The target is the sulfur carrier subunit of molybdopterin synthase from Agaricomycotina fungi, or possibly one domain of it. Its binding site spans strands and loops, with hydrophobic side chains lying beside acidic ones.

Target sequence: MALSQSITILYFAAASTSTGLTTETVPIPESGSLPLNDLPKILISRHPNASGLNDILESSQWSIDAEMVEEPERVVLKGGEEVAVICPVSGG

The starting design is a helical minibinder of 85 residues: SLEDMFKELKNMLDKAAGYFTSEQARKIKRRYDEAYEAFKQGDKSETHIPLTLLQILLRKALKDDPELADKIVDFIERMKEELVQ

Folding the sequences together gives this model.
């Protein structure tokens, strides 16, 4: 039994509304790693009916284990991380 | 008022403190203080982020009491909704 590693995604605000979820588990690929910049495409493909999710993810910041990510292009997920989508404040 | 909500949040965090390790308590206090200071400066973006980080920290610190975690996380969500009104 080759259970893949996984990460936990936390959704808030518009991202939660769009997906209908507060959290979900996403498996890490068989390669053993998942670049953070590849995660949005995976989330979109998992929620094809989530209107506006692409725009939400493009405008959002990320946190890993409750710390903000400054350089998402340098982040590679290995499993066990808690990744939050931090939506921007609506301007009204 | 949002000022009143910050006071109540502080009270809830103080009551929950028995669940926190020293490191968790320090991180929670830091994010609370950041949110409150940003609120006093009128900076909605700088208030919203630490409130969200608090929600994340509290889910972890209160994993053994999910009803309490839900109560405080939901309260913070209402604070975030009040912030954008």
């Amino acid at each position: 039994m080759a259970l893949s590693q996984s990460i936990t995604i936390l959704y808030f605000a518009a991202a939660s509304t769009s997906t209908g979820l507060t959290t979900e588990t996403v498996p890490i690929p068989e390669s053993g790693s998942l670049p953070l910049n590849d995660l949005p495409k995976i989330l979109i493909s998992r929620h094809p009916n989530a209107s506006g999710l692409n725009d939400i993810l493009e405008s959002s910041q990320w946190s890993i284990d409750a710390e903000m990510v400054e350089e998402p292009e340098r982040v590679v997920l290995k499993g066990g991380e808690e990744v939050a989508v931090i939506c921007p404040v609506s301007g009204g | 008022s949002l000022e009143d909500m910050f006071k109540e949040l502080k009270n809830m965090l103080d009551k929950a403190a028995g669940y926190f390790t020293s490191e968790q308590a320090r991180k929670i206090k830091r994010r609370y203080d950041e949110a409150y200071e940003a609120f006093k400066q009128g900076d909605k973006s700088e208030t919203h982020i630490p409130l969200t980080l608090l929600q994340i920290l509290l889910r972890k610190a209160l994993k053994d009491d999910p009803e309490l975690a839900d109560k405080i996380v939901d309260f913070i969500e209402r604070m975030k909704e009040e912030l954008v009104q």

Every structure and binding effect described here is computed, and nothing has been measured.

At the start, the binder's third helix lies across target Leu10, Phe12, Ala66, Met68, Ala84, Ile86 and Val89, while its second helix reaches target Glu67. Each mutant is made from and compared with the baseline, the best design so far. Residues belong to the binder unless marked as the target's.

## Mutant 1

Ser45 grazes target Val89, and Gln55 rests against target Phe12. What does S45V+Q55W do in helix 3?

Prediction: The mutant outperforms the start in silico and becomes the baseline. Val45 still only grazes target Val89, Trp55 lies against target Phe12, and Ile56 loses touch with target Ala84. Pairing two aromatic rings may bury more surface, though neither change is tested alone.

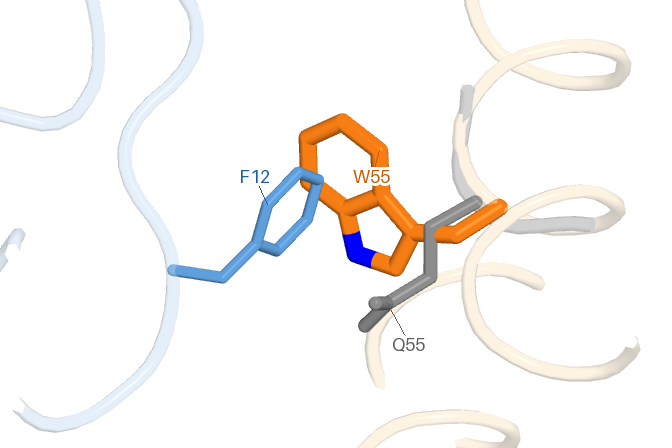
Q55W beside target Phe12, with the old side chain gray, the new one orange and target residues blue. In every panel, a dashed line is a polar contact in that particular model; the text follows the consensus of the predictions, so the two can differ.

## Mutant 2

Arg30 in helix 2 forms a salt bridge with target Glu67, while the terminal Gln85 has no lasting target contact. How does R30K+Q85T fare?

Prediction: The pair is predicted to be harmless but no improvement, so the baseline stays. Neither new residue holds on to the target, which suggests that the bridge from position 30 is dispensable.

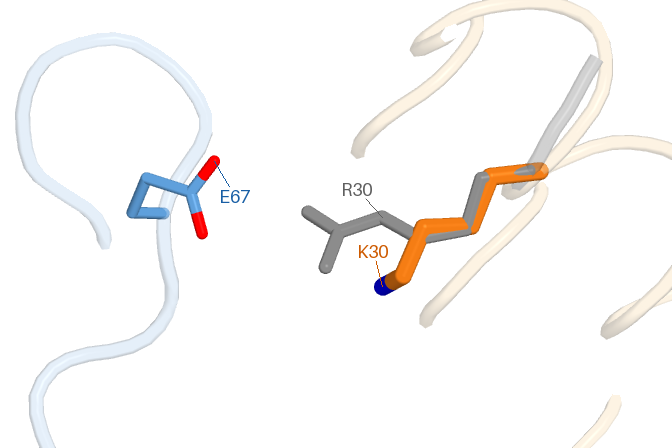
R30K beside target Glu67.

## Mutant 3

Arg31 also pairs with target Glu67, and Glu77 and Lys80 in helix 4 brush target Phe12. What follows from R31I+E77S+K80Y?

Prediction: These changes are predicted to diminish binding. Ile31 only skims target Ala66, Ser77 makes no stable contact, and Tyr80 meets target Val89. Lys27 gains contacts with target Asp65, Ala66 and Glu67, which may be too little to replace the salt bridge.

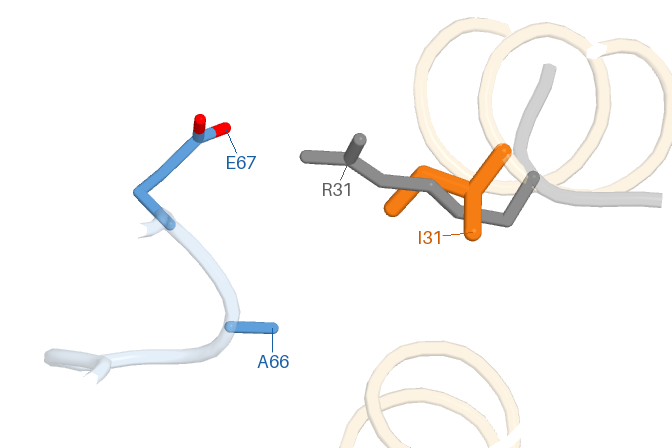
R31I near target Ala66 and Glu67.

## Mutant 4

Glu3 in helix 1 does not engage the target, whereas Thr52 in helix 3 sits against target Phe12 and Ile86. What is the effect of E3M+T52V?

Prediction: This mutant underperforms in silico. Val52 keeps the same partners as the similarly shaped threonine, and Met3 gains none, so the contacts do not explain the loss.

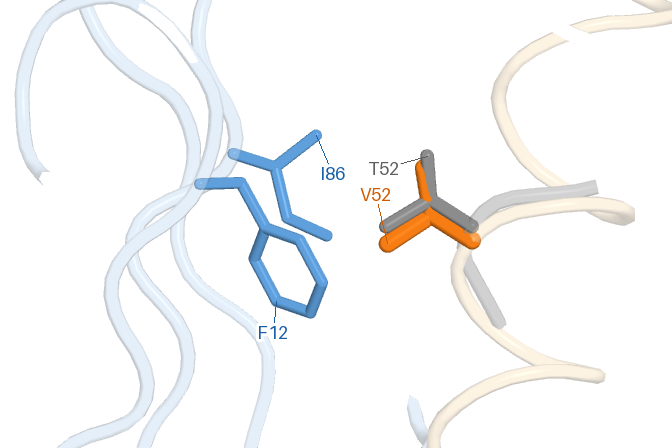
T52V with target Phe12 and Ile86.

## Mutant 5

Arg30 bridges to target Glu67, and Ile56 nestles among target Leu10, Phe12 and Ala66. What happens with R30Q+I56H?

Prediction: The pair is predicted to be very harmful, and the binder can no longer be placed reliably. Since mutant 2 tolerates losing the Arg30 bridge, the likelier cause is a polar histidine ring in a hydrophobic pocket.

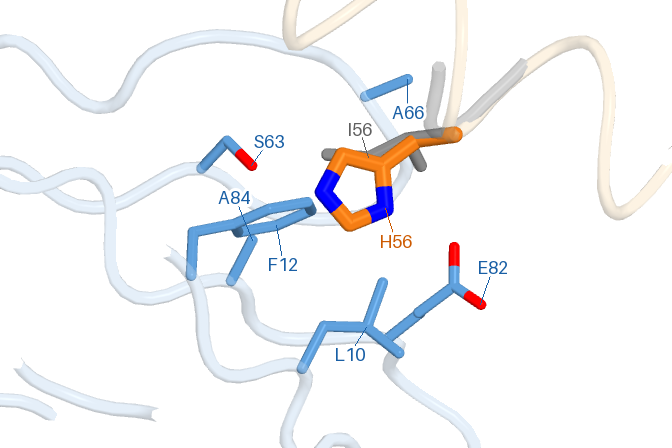
I56H laid onto the baseline's pose, among target Leu10, Phe12, Ala66 and Ala84.

## Mutant 6

What does R31Q+L57K do, given that Arg31 pairs with target Glu67 and Leu57 covers target Ala66?

Prediction: It is predicted to diminish binding. Gln31 loses hold of the target, while Lys57 hydrogen-bonds to the backbone of target Ala66. That bond probably cannot repay the loss of both a charge pair and the leucine's nonpolar contact.

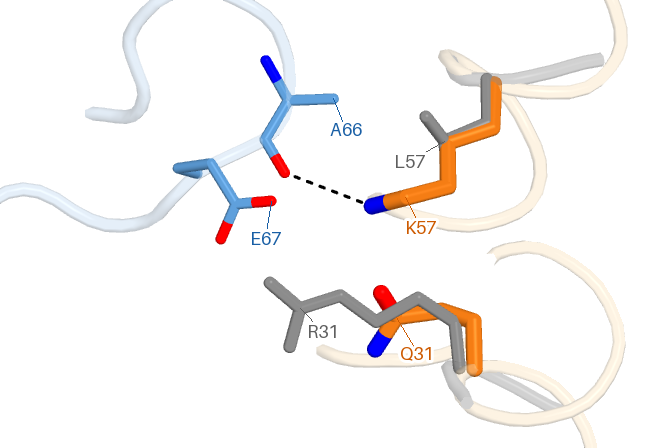
R31Q+L57K near target Ala66 and Glu67.

## Mutant 7

Trp55 leans on target Phe12, which Glu77 brushes, and Lys60 just reaches target Glu82. How does W55F+K60Y+E77L compare?

Prediction: It underperforms severely in silico and yields no trustworthy binding arrangement. Losing a positive charge near target Glu82 could matter, but there are no dependable contacts to separate the three changes.

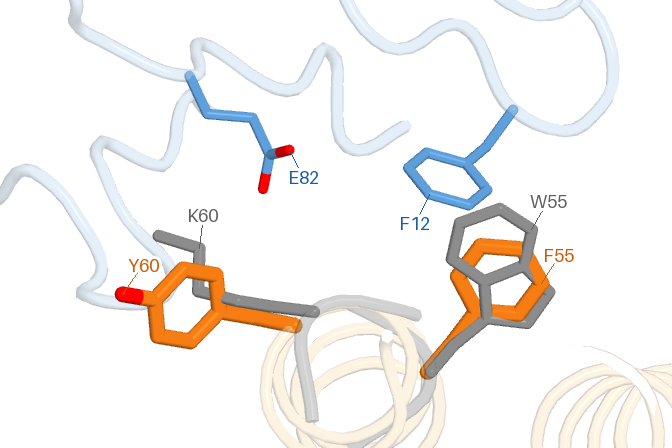
W55F+K60Y with target Phe12 and Glu82.

## Mutant 8

Arg31 holds target Glu67, and Leu53 lies over the flanking target Ala66 and Met68. What comes of R31G+L53A?

Prediction: Binding is predicted to diminish sharply, with the binder's position left uncertain. Both changes remove side chains that grip the same target loop, and glycine may also loosen helix 2.

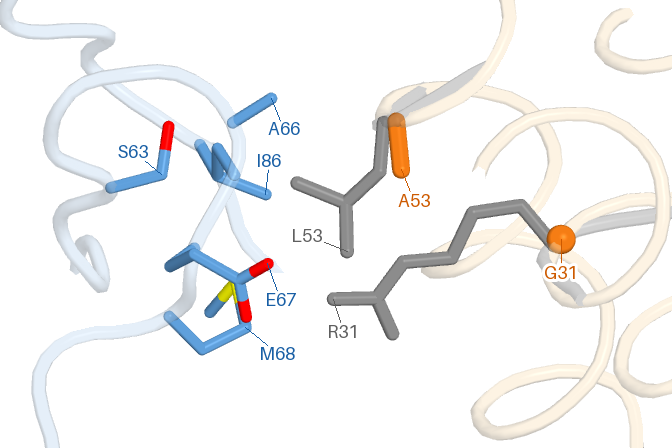
R31G+L53A laid onto the baseline's pose, near target Ala66, Glu67 and Met68.

## Mutant 9

Glu77 and Lys80 make only glancing contact with target Phe12. What does E77Y+K80Q bring?

Prediction: The changes are predicted to be harmful. Neither new side chain keeps a stable target contact. Such faint interactions explain little, though removing two charges might affect helix 4 itself.

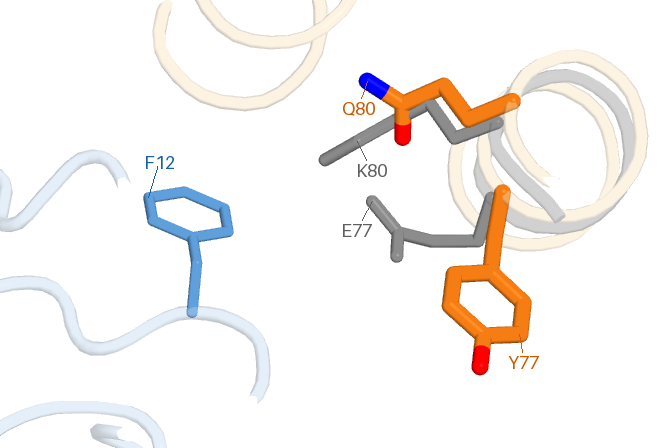
E77Y+K80Q with target Phe12.

## Mutant 10

Ile56 fits against target Leu10, Phe12 and Ala66, and Leu57 shares that alanine. How does the design respond to I56T+L57S?

Prediction: It underperforms by a wide margin in silico, and no reliable complex emerges. Small hydroxyl-bearing side chains probably cover this nonpolar patch poorly and are costly to pull out of water.

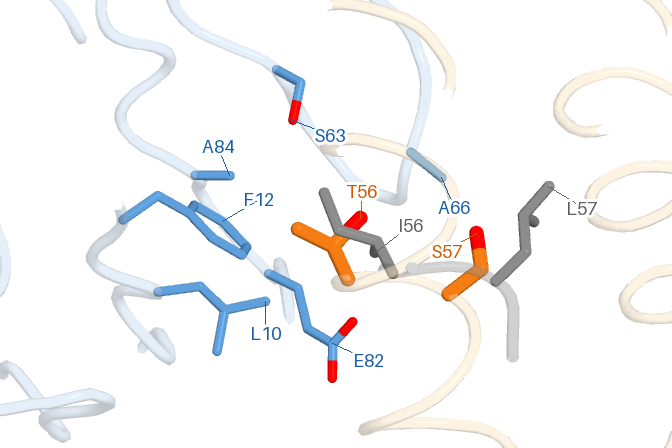
I56T+L57S among target Leu10, Phe12, Ala66 and Ala84.

## Mutant 11

Lys29 in helix 2 has no regular target partner. Early in helix 3, Val45 grazes target Val89 and His48 rests on it. What about K29E+V45Q+H48N?

Prediction: The trio is predicted to boost binding and becomes the baseline. Gln45 hydrogen-bonds to target Gln61 and the backbone of target Val89, while lying against target Pro88 and Val89. Asn48 stays on target Val89, and Glu29 remains unengaged. Glutamine's reach and amide group plausibly help, though its share is not isolated.

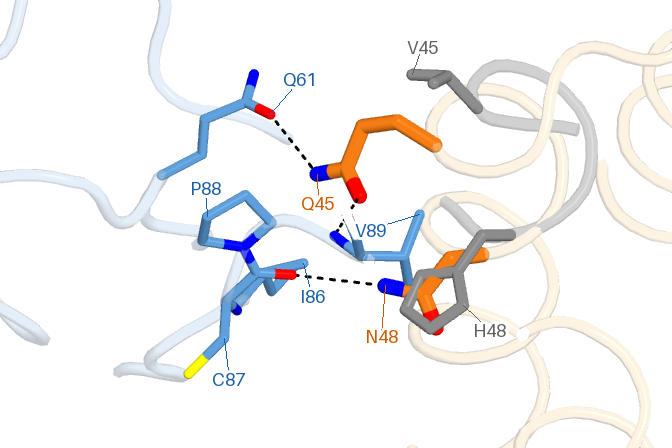
V45Q+H48N near target Gln61, Cys87, Pro88 and Val89.

## Mutant 12

Thr52 contacts target Phe12 and Ile86, and Trp55 meets the same phenylalanine. Where does T52V+W55E lead?

Prediction: The pair is predicted to be helpful, and both changes enter the baseline. Each position keeps its partners. Valine may suit the nonpolar surface, while glutamate can offer its methylene groups to the ring and its charge to water. Yet T52V is also part of the underperforming mutant 4, so the accompanying changes seem to matter, and the contacts do not show why.

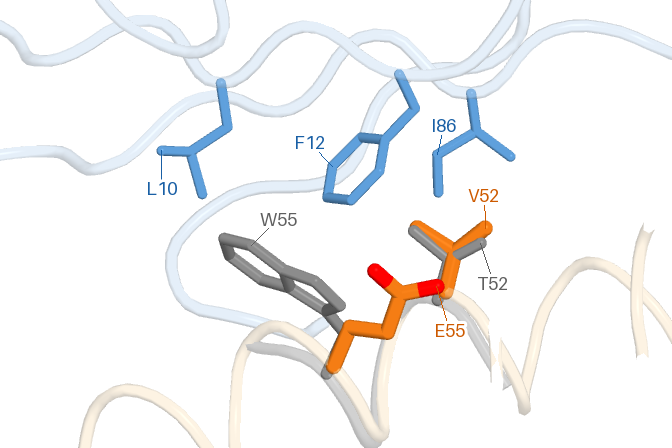
T52V+W55E with target Leu10, Phe12 and Ile86.

## Mutant 13

In this baseline, Asn48 hydrogen-bonds to the backbone of target Cys87 and touches target Val89, while Lys60 forms a salt bridge with target Glu82. What does N48A+K60I do?

Prediction: It is predicted to diminish binding greatly. Ala48 makes no lasting contact, and Ile60 meets target Glu82 without a matching charge. Ile56 regains target Ala84, but Gln45 loses its hydrogen bonds and Ile49 leaves target Met68. The replaced polar residues may therefore help seat the whole helix.

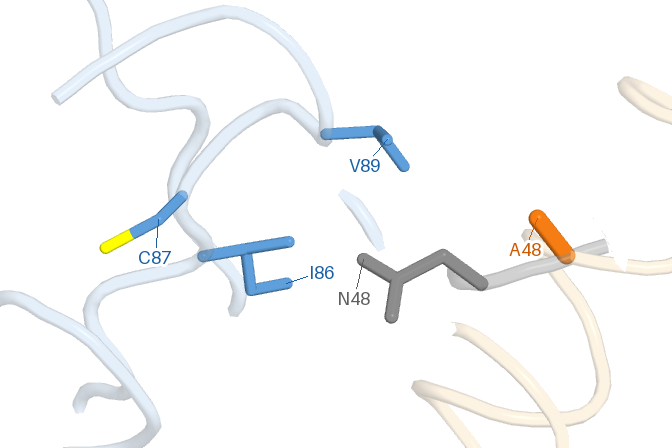
N48A near target Ile86, Cys87 and Val89.

## Mutant 14

Arg31 now bonds to the backbone of target Ala66 as well as pairing with target Glu67, and Glu55 lies on target Phe12. How does R31P+E55M fare?

Prediction: In silico, it underperforms the baseline. Met55 stays on target Phe12, but Pro31 keeps none of the arginine's interactions. That loss is a likely cause, and proline may also distort helix 2.

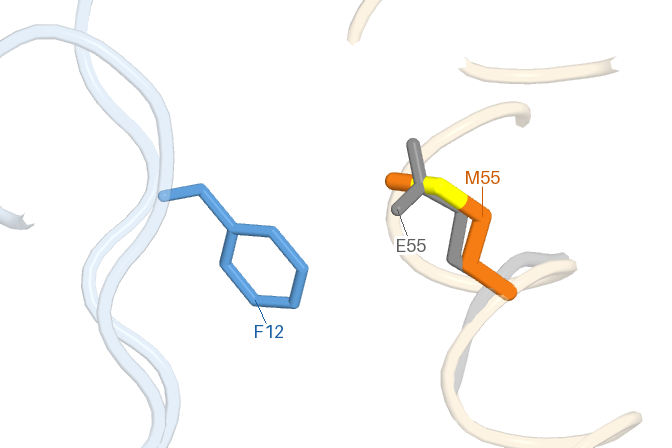
E55M beside target Phe12.

## Mutant 15

With Arg31 again on target Ala66 and Glu67, and Glu55 on target Phe12, what results from R31Y+E55P?

Prediction: This combination is predicted to be very harmful. Tyr31 hydrogen-bonds to target Glu67 and the backbone of target Ala66, while Lys27 and Arg30 take up salt bridges to that glutamate. However, Pro55 leaves target Phe12, and Asn48 loses its bond to target Cys87. A proline within helix 3 may disturb the main binding surface.

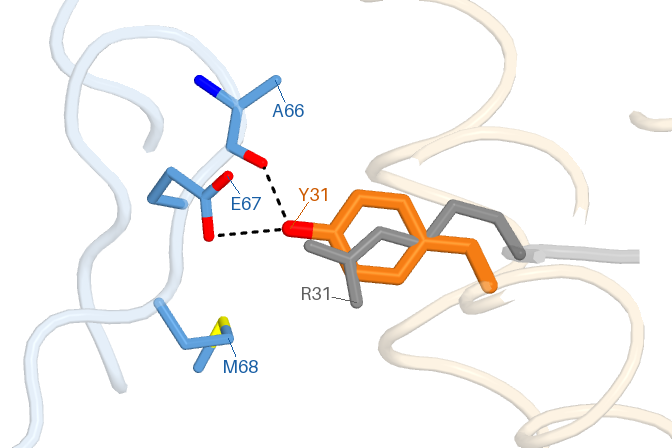
R31Y near target Ala66, Glu67 and Met68.

## Mutant 16

Gln45 engages target Gln61, Pro88 and Val89, and Val52 sits against target Phe12 and Ile86. What is the effect of Q45Y+V52L?

Prediction: The mutant underperforms heavily in silico. Tyr45 still hydrogen-bonds to target Gln61 but gives up the loop, while Leu52 keeps valine's partners. Asn48 loses its backbone bond and Glu55 comes off target Phe12, suggesting that added bulk shifts the helix.

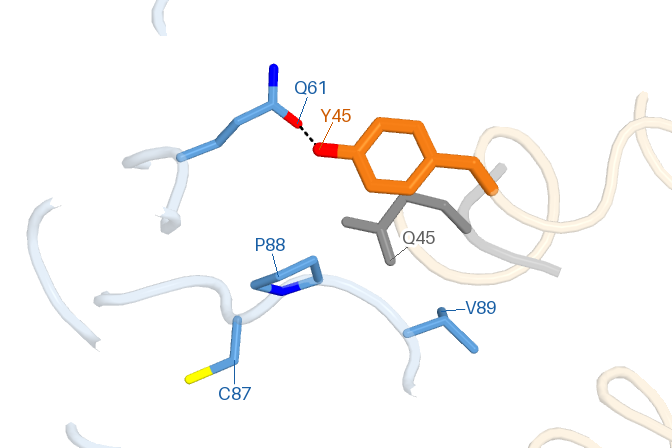
Q45Y with target Gln61, Cys87, Pro88 and Val89.

## Mutant 17

Arg31 holds target Ala66 and Glu67, and Ile49 touches target Met68. What happens with R31Y+I49F?

Prediction: Binding is predicted to diminish. Tyr31, Lys27 and Arg30 behave as in mutant 15, and Phe49 spreads over target Gln61, Met68 and Ile86. The hydrogen bonds from Gln45 to target Gln61 and from Asn48 to target Cys87 disappear, perhaps because the phenyl ring crowds them.

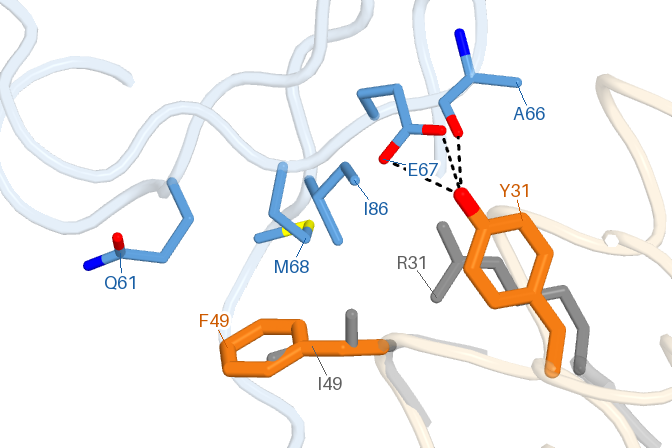
R31Y+I49F among target Gln61, Ala66, Glu67, Met68 and Ile86.

## Mutant 18

Gln45 bonds to target Gln61 and Val89, and Ile56 contacts target Leu10, Phe12 and Ala66. How does Q45M+I56W compare?

Prediction: The changes are predicted to be highly harmful, leaving no dependable model of the complex. Methionine cannot reproduce the amide's hydrogen bonds, and tryptophan is probably too large for the pocket. Either could contribute.

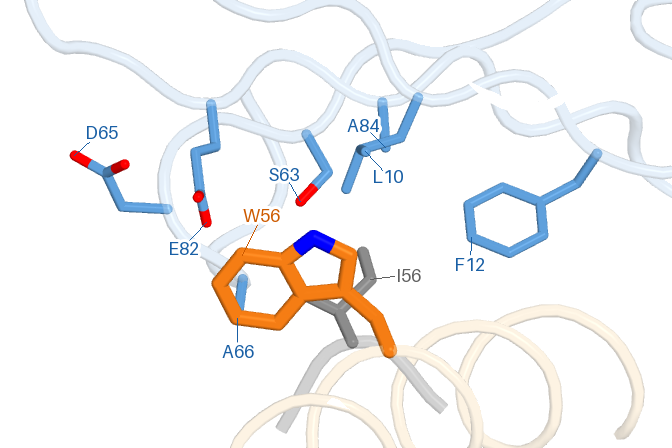
I56W among target Leu10, Phe12, Ala66 and Ala84.

## Mutant 19

Lys44 skims target Val89 and Ser90, and Lys60 pairs with target Glu82. What does K44R+K60H do?

Prediction: It is predicted to leave binding about the same, and the baseline is kept. Arg44 just reaches target Val89. His60 rests against target Glu82 and hydrogen-bonds to it, which may stand in for the salt bridge.

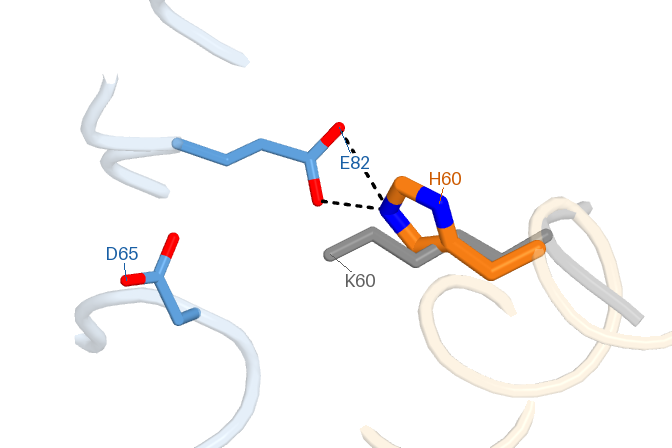
K60H near target Asp65 and Glu82.

## The resulting design

The best design is mutant 12, which far outperforms the start in silico and has a confidently modelled interface. It accumulates the changes of mutants 1, 11 and 12, which amount to K29E+S45Q+H48N+T52V+Q55E.

Final sequence: SLEDMFKELKNMLDKAAGYFTSEQARKIERRYDEAYEAFKQGDKQETNIPLVLLEILLRKALKDDPELADKIVDFIERMKEELVQ

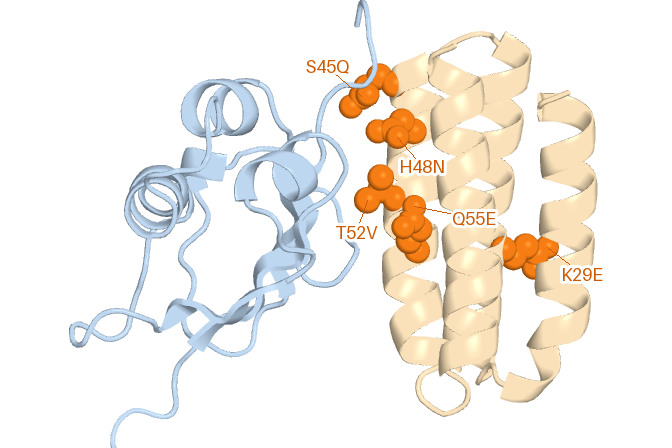
The final complex, with the target pale blue, the binder pale orange and side chains that differ from the start as orange spheres.

## What does this target want from a binder?

The predictions favor a helix with a stripe of medium-sized aliphatic side chains. Ile56 fits among target Leu10, Phe12 and Ala66, and Val52 meets target Phe12 and Ile86, as threonine also can. Ile49, Leu53 and Leu57 together cover target Ala66 and Met68, and Val84 in helix 4 adds contact with target Val89. Position 55 appears more permissive, since both tryptophan and glutamate lie against target Phe12 in improved designs.

Around this stripe, the favored partners are polar. The amides of Gln45 and Asn48 bond to the backbone at target Val89 and Cys87, with Gln45 also reaching target Gln61. Arg31 pairs with target Glu67, and every mutant replacing it underperforms in silico, whereas the Arg30 bridge seems optional. Position 60 suits a positive charge or a compact hydrogen-bond donor facing target Glu82.

Because the changes come in groups, lessons about single positions remain inferences. The predictions disfavor polar or oversized residues at 56, trimming Leu53 or Leu57, extra bulk at 45, 49 or 52, and proline or glycine in the contacting helices. They also weigh against gaining new contacts at the expense of the hydrogen bonds from Gln45 and Asn48.